# Minibinder design against a Trebouxiophyceae DUF3067 family protein

Target, a DUF3067 family protein from Trebouxiophyceae (possibly a single domain of it): MEKARLRLSRTFETPSISGQELRDLIVEKWGRSYDTRLHKRGQRMYLQIMWKFLEQRSFHLNENEYQAQLDAVAEYLTLWRVGPTVRAAIRSAPPRGPGYTGGGGARAVSIPLDVQVDGARSGEWDSF

Starting binder: MSLREALKELLREFGGSPRNLIELLAIGAQVARIVEREPDPEQRAEDINDVLEFIDFINSKLARLQ

Computed backbone of the complex, before any changes:
Amino acid sequence: MEKARLRLSRTFETPSISGQELRDLIVEKWGRSYDTRLHKRGQRMYLQIMWKFLEQRSFHLNENEYQAQLDAVAEYLTLWRVGPTVRAAIRSAPPRGPGYTGGGGARAVSIPLDVQVDGARSGEWDSF
Amino acid sequence: MSLREALKELLREFGGSPRNLIELLAIGAQVARIVEREPDPEQRAEDINDVLEFIDFINSKLARLQ
């Protein structure tokens, strides 16, 4: 019965993701309200979880600004229908989060998104 | 005025503060919803790319503000 209940919960996962859910996923996984960005590299978009975080004194945004930025990021993720991708990627990520690498560098956690900008997806756009 | 030029003008006028940059990021999401409905696939791809460059620019501005 437990396996059936677990499979049903996966079936009911929503395609949308809110800024609050995104924050909760990050904090539950890695313990801090890490900064995020949407980053384009070549033909591919990434959601990056950056090494700076709200709780550090030097962070450039206050809490309201951080939440507003996260809400905006989540709107793009919902529009692109990649909420489940992000949810699954954070949940399955290693427990080691973003951070400094001892050699003066830093490491983000990068989540590739399936966001396409060419005509190959014109049929999906027309379904609205 | 092209979408790219319009987005750049918004950044020139409003892009001096973290609060304004974050509001511009949210406006970009509304623009993305509008461009999603463009029937010409080449124009739609160009418009989507303009929004993605807008996002990337805002993110780099926010990273430089203290």

All structures and binding changes described here were predicted computationally, and none was confirmed by measurement.

Round 1. The binder bearing p.Arg33Lys was predicted to perform like the starting design, which remained the current lead. Arg33, in the binder's second helix, had formed a salt bridge with target Glu75. Lysine kept the positive charge but only grazed Glu75 and Leu79, suggesting that this particular salt bridge contributed little.

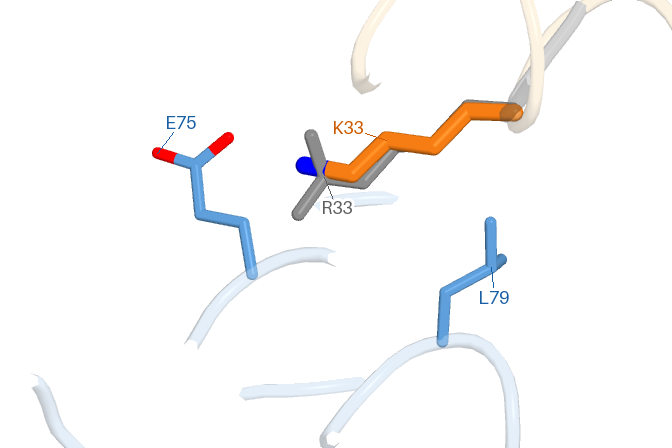
Close-up of p.Arg33Lys near target Glu75 and Leu79, with the old binder laid onto the new pose (old side chain gray, new one orange, target residues blue). Only one of the repeated predictions is pictured each time, with dashes for its possible hydrogen bonds; the text goes by what most predictions agree on, which may be fewer bonds.

Round 2. Predicted affinity for the p.Leu25Ile, p.Arg33Trp, p.Ile48Met variant fell sharply, and it was dropped. Binder Leu25, in helix 2, had rested against target Ala72 and Tyr76, while Ile48 in helix 3 had no consistent contact. The variant could not be placed reliably on the target. Branching close to the backbone at 25 or a bulky, uncharged ring at 33 may have spoiled the fit.

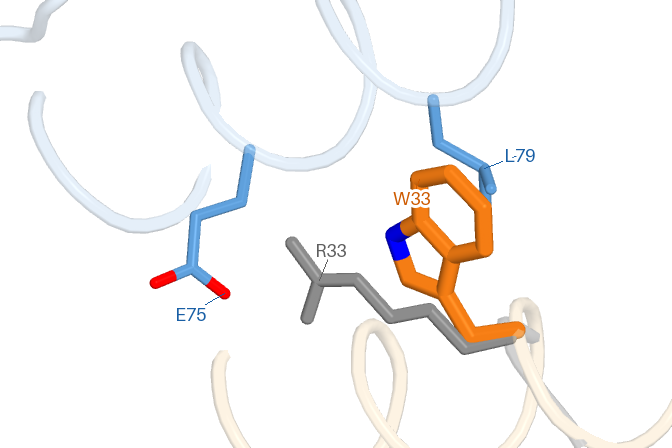
Close-up of p.Arg33Trp near target Glu75 and Leu79, with the variant laid onto the earlier design's pose.

Round 3. Introducing p.Ile22Met, p.Leu52Glu and p.Leu62Val gave a large decline in predicted binding and no dependable pose, so the current lead stood. Binder Ile22 in helix 2 had nestled among target Leu61, Glu65, Ala68 and Gln69. In helix 3, Leu52 had met target Met45, Trp80 and Val117, and Leu62 only brushed His60 and Gln69. Placing a charge in the hydrophobic surroundings of position 52 was a plausible cause, though it was not tested alone.

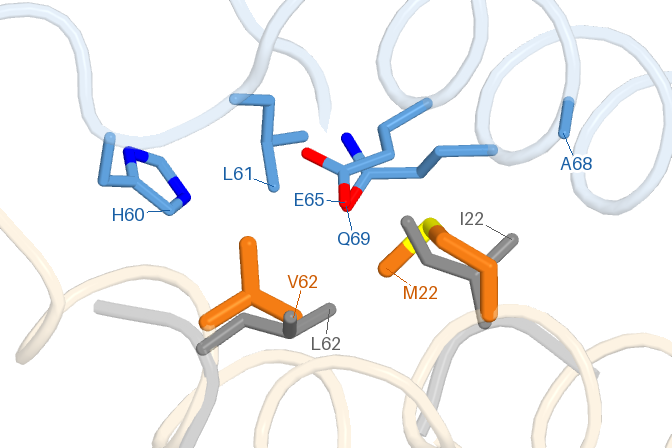
Close-up of p.Ile22Met and p.Leu62Val near target His60, Leu61, Glu65, Ala68 and Gln69, with the variant laid onto the earlier design's pose.

Round 4. The binder bearing p.Ser17Thr, p.Ala45Lys and p.Ser60Asn outperformed the current lead in the prediction and replaced it. In helix 3, Asn60 hydrogen-bonded to target Arg37, which the shorter serine had not engaged. Neither Thr17, in a loop, nor Lys45, in helix 3, held a steady contact, and binder Gln30 lost its hydrogen bond to target Glu75. The new amide bond may have helped, but the credit belonged to the three mutations together.

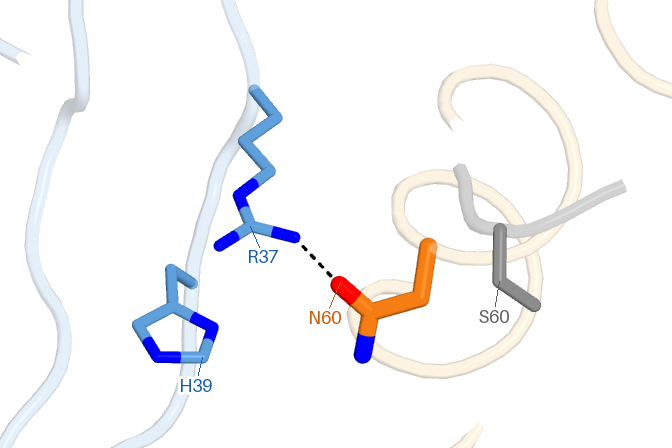
Close-up of p.Ser60Asn with target Arg37 and His39.

Round 5. Predicted affinity for the p.Pro18Leu, p.Glu53Trp, p.Asn59Lys variant went down steeply, leaving no credible pose, and it was discarded. Binder Pro18 in helix 2 had lightly touched target Leu61. In helix 3, Glu53 had lain against target Lys40 and hydrogen-bonded to Trp125, while Asn59 contacted Arg37 and bonded to the Leu38 backbone. Tryptophan may have crowded its site, and lysine would have exchanged an amide for a positive charge beside Arg37.

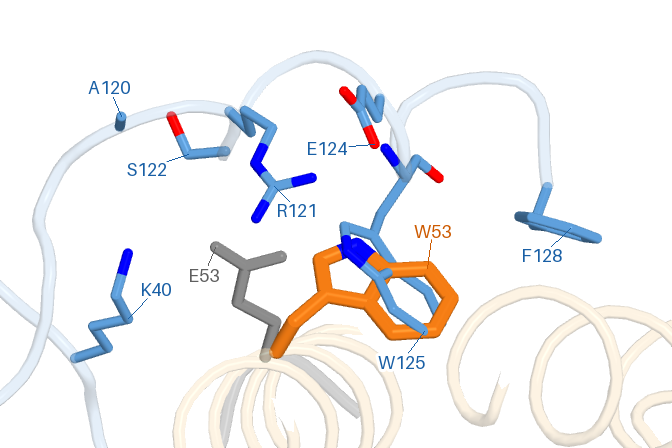
Close-up of p.Glu53Trp near target Lys40, Ala120, Arg121, Ser122, Glu124, Trp125 and Phe128, with the variant laid onto the earlier design's pose.

Round 6. With p.Gly28Met, p.Ala29Pro and p.Glu53Ile introduced, the result was a large predicted decline in binding and an uncertain pose. None was kept. Binder Gly28 and Ala29 had faced target Tyr76 from helix 2, with Ala29 bonding to it through the backbone. Proline lacks a backbone NH and could have kinked that helix, while isoleucine could not reproduce the hydrogen bond from Glu53 to target Trp125.

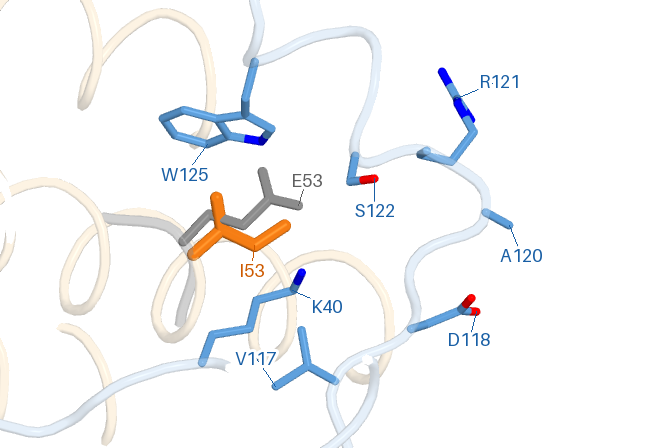
Close-up of p.Glu53Ile with target Lys40, Val117, Asp118, Ala120, Arg121, Ser122 and Trp125.

Round 7. The binder bearing p.Phe57His was predicted to outperform the current lead and took its place. Phe57 in helix 3 had leaned on target Trp125 and Phe128. Histidine kept those contacts and added a hydrogen bond to the Trp125 backbone, so a ring with polar atoms appeared to suit the site. Binder Arg4 also gained contact with target Arg121 and Trp125, although Leu52 lost touch with target Met45.

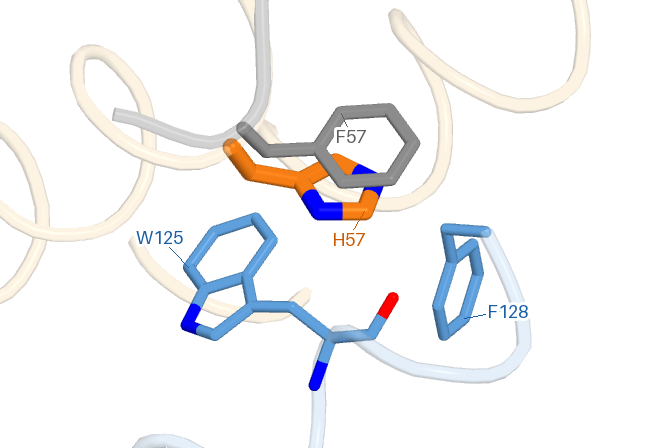
Close-up of p.Phe57His with target Trp125 and Phe128.

Round 8. Predicted affinity for the p.Arg12Ala, p.Arg33Glu, p.Asp50His variant dropped markedly, and the current lead was retained. Shortening binder Arg12 in helix 1 removed its contact with target Phe128. Glu33 gave up both the salt bridge to target Glu75 and the contact with Leu79, while position 50 in helix 3 still only skimmed Trp125. The pose shifted. Since lysine had been tolerated at 33, repulsion from Glu75 may have mattered more than the missing bridge.

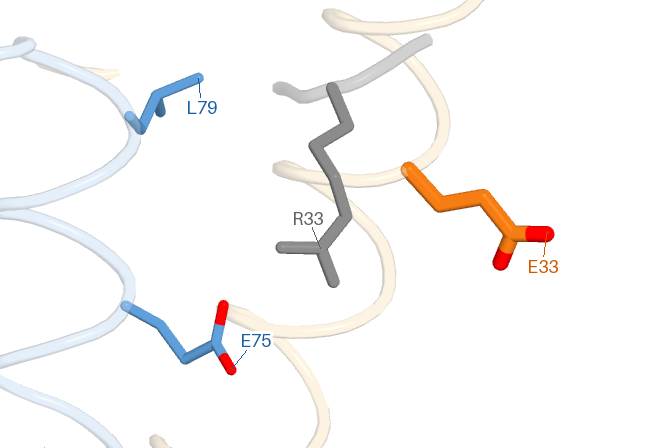
Close-up of p.Arg33Glu with target Glu75 and Leu79.

Round 9. Introducing p.Lys8Tyr, p.Ile22Glu and p.Ala26Leu led to a large decline in modelled binding, and they were set aside. In helix 1, Tyr8 replaced the lysine's salt bridge to target Glu124 with a hydrogen bond. Binder Glu22 bonded to target His60 and Gln69 but no longer lay against Glu65 or Ala68. Leu26 reached Ala68 and Gln69, while neighboring Leu25 lost its packing against target Ala72 and Tyr76. The new contacts apparently did not compensate for the disturbed seating of helix 2.

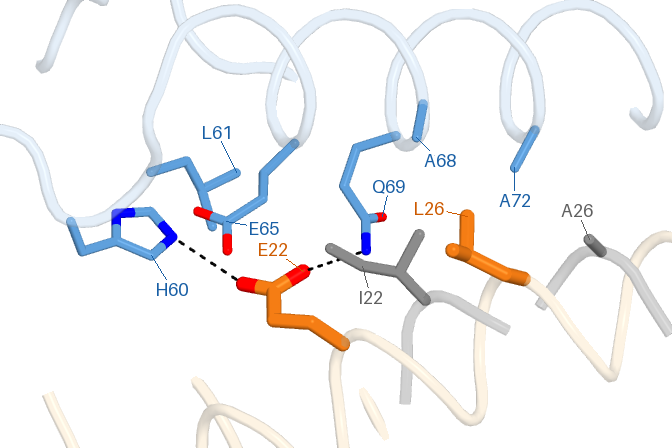
Close-up of p.Ile22Glu and p.Ala26Leu with target His60, Leu61, Glu65, Ala68, Gln69 and Ala72.

Round 10. The binder bearing p.Arg19Asn, p.Ile22Val and p.Glu53Asp underperformed the current lead in the prediction and was not adopted. Position 19 in helix 2 stayed marginal to target Glu65, and the smaller Val22 lost contact with that residue. Asp53 traded the hydrogen bond to target Trp125 for a salt bridge with Lys40. Binder Arg4 and Lys8 also lost packing against target Arg121 and Glu124, respectively, so the cost may have been spread over several sites.

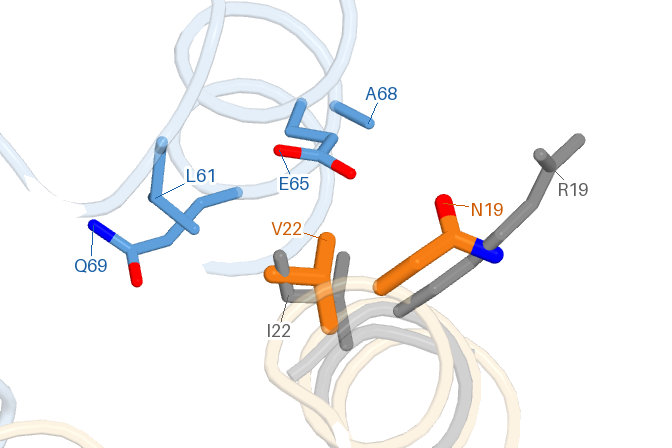
Close-up of p.Ile22Val and p.Arg19Asn with target Leu61, Glu65, Ala68 and Gln69.

Round 11. Predicted affinity for the p.Ile22Val, p.Gly28Ala, p.Asp56Trp variant was far lower, and it went no further. Binder Val22 lost target Ala68 and Gln69, and Ala28 lost the glycine's faint contact with Tyr76. In helix 3, Asp56 had bonded to the backbone of target Lys40. Trp56 bonded to the Leu38 backbone instead and spread over Leu38, Lys40 and Met45. Its bulk may have displaced other residues, since binder Leu7, Leu25 and Leu52 all lost contacts.

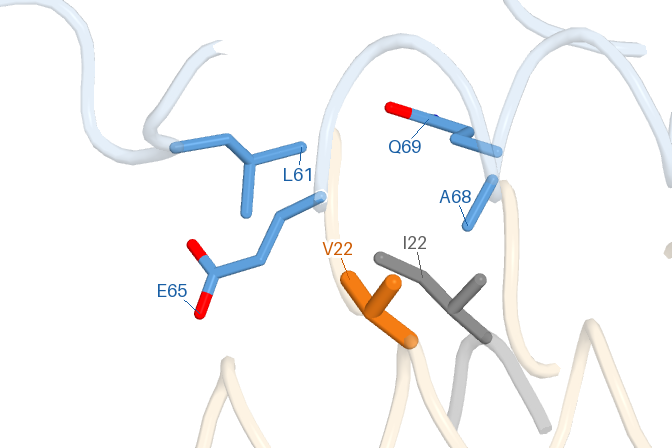
Close-up of p.Ile22Val with target Leu61, Glu65, Ala68 and Gln69.

Round 12. Introducing p.Asn59Ser produced a large decline in predicted binding, so asparagine stayed. Binder Asn59 had lain along target Arg37 and Leu38 and hydrogen-bonded to the Leu38 backbone. This substitution alone was enough to leave the complex without a reliable pose. Serine was probably too short to reach the target strand, and together with the lysine variant in round 5 this suggested a need for the amide's particular reach and bonding geometry.

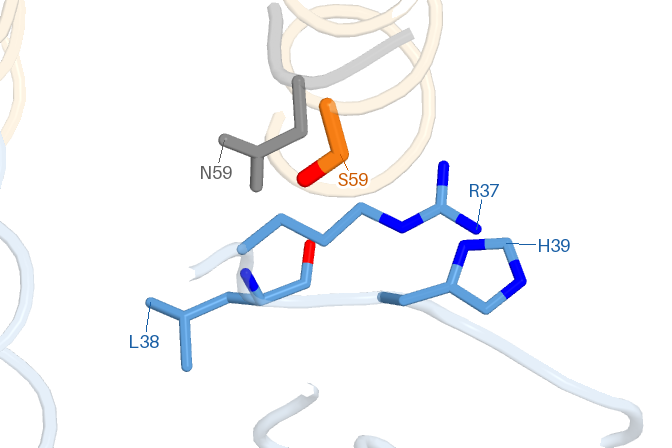
Close-up of p.Asn59Ser near target Arg37, Leu38 and His39, with the variant laid onto the earlier design's pose.

Round 13. The binder bearing p.Arg4Asp, p.Leu25Phe and p.Leu62Thr was predicted to fall far short of the current lead and was rejected. No convincing pose emerged. Binder Arg4 in helix 1 had formed a salt bridge with target Glu124, which aspartate would be expected to repel. Phenylalanine may have been too large for the space Leu25 occupied against target Ala72 and Tyr76. Binder Leu62 had been only peripheral.

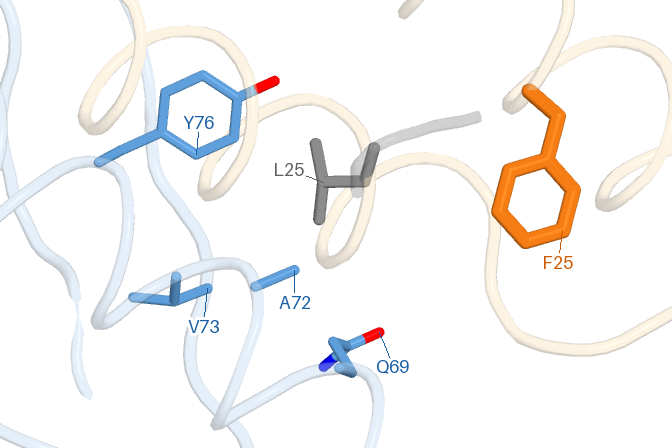
Close-up of p.Leu25Phe near target Gln69, Ala72, Val73 and Tyr76, with the variant laid onto the earlier design's pose.

Round 14. Predicted affinity for the p.Leu25Val, p.Ile55Asp, p.Asn59Ser variant went down heavily, with no trustworthy pose, and the current lead held. Binder Ile55 in helix 3 had sat against target Leu38, Tyr76 and Trp80, a hydrophobic patch ill suited to aspartate, and valine shortened the side chain at 25. However, p.Asn59Ser had caused a large loss by itself, so this round said little about the other two mutations.

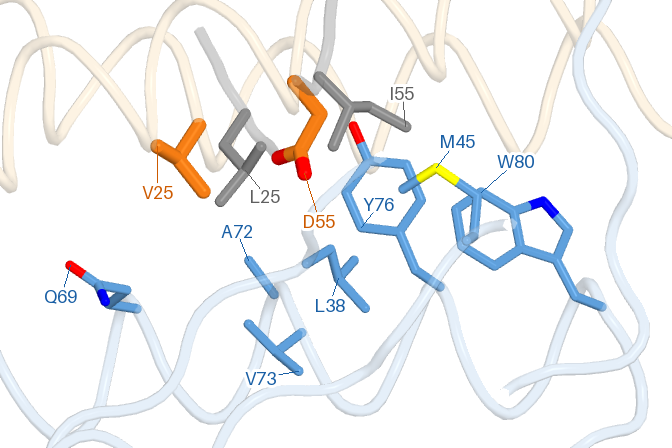
Close-up of p.Leu25Val and p.Ile55Asp near target Leu38, Met45, Gln69, Ala72, Val73, Tyr76 and Trp80, with the variant laid onto the earlier design's pose.

Round 15. Introducing p.Glu46Lys, p.Phe54Met and p.Gln66Glu brought a decline in computed binding, and they were not carried forward. In helix 3, Lys46 lost a glancing contact with target Arg121, while Met54 met Trp125 as phenylalanine had. At the binder's C terminus, Glu66 gained a salt bridge to target Lys52 but replaced a hydrogen bond to Asp35 with a close approach of like charges. That repulsion may have offset the gain.

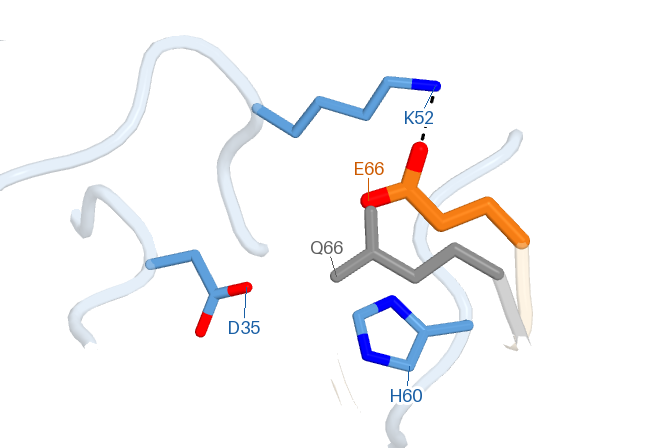
Close-up of p.Gln66Glu with target Asp35, Lys52 and His60.

Round 16. The binder bearing p.Met1Pro, p.Asn49Asp and p.Leu52Ala outperformed the current lead in the prediction and succeeded it. Position 1 stayed off the interface. In helix 3, Asp49 gave up the asparagine's hydrogen bond to the target Asp118 backbone, but formed a salt bridge with Lys40 and contacted Val117 and Asp118. Ala52 met target Lys40 and Met45, where leucine had touched Trp80, Val115 and Val117. The smaller side chain may have let the helix settle toward Lys40, though neither mutation was isolated.

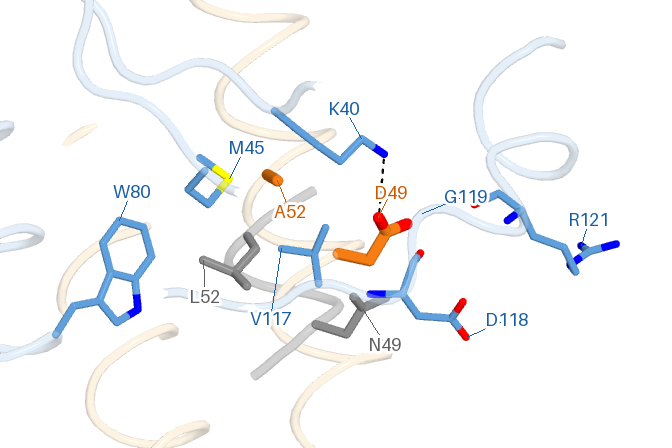
Close-up of p.Asn49Asp and p.Leu52Ala with target Lys40, Met45, Trp80, Val117, Asp118, Gly119 and Arg121.

The round 16 design was the best overall, with a confidently modelled interface and far better predicted binding than the start. It carried p.Met1Pro, p.Ser17Thr, p.Ala45Lys, p.Asn49Asp, p.Leu52Ala, p.Phe57His and p.Ser60Asn.

Final binder: PSLREALKELLREFGGTPRNLIELLAIGAQVARIVEREPDPEQRKEDIDDVAEFIDHINNKLARLQ

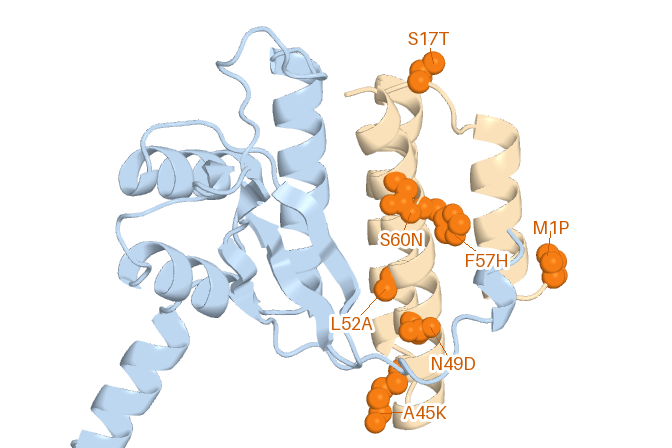
The whole final complex, with the target in pale blue, the binder in pale orange and the side chains that differ from the start as orange spheres.

Against this target, the predictions most clearly favored Asn59, bonded to the backbone of target Leu38, and His57, against target Trp125 and Phe128. Both were supported by single substitutions, although the hydrogen bonds first seen for His57 and Asn60 were absent from the final model.

The other preferences rested largely on combined mutations. The models favored aliphatic side chains on the target's helical face: Ile22 against Leu61, Ala68 and Gln69, Leu25 and Ala29 against Tyr76, and Ile55 against Leu38 and Tyr76. Around target Lys40 they favored acidic residues at binder positions 49 and 53 and a nonpolar residue at 52, where alanine sufficed. Binder Arg4, Leu7, Lys8, Leu11 and Arg12 covered the target's Glu124, Trp125 and Phe128, and either arginine or lysine served at 33, opposite target Glu75.

The predictions argued against shortening Asn59 and, less directly, against reshaping Ile22 or Leu25, putting proline at 29, or placing tryptophan at 33, 53 or 56. They also disfavored designs that put acidic side chains into the hydrophobic sites at 22, 52 and 55, or at 4, 33 and 66, opposite the target's Glu124, Glu75 and Asp35.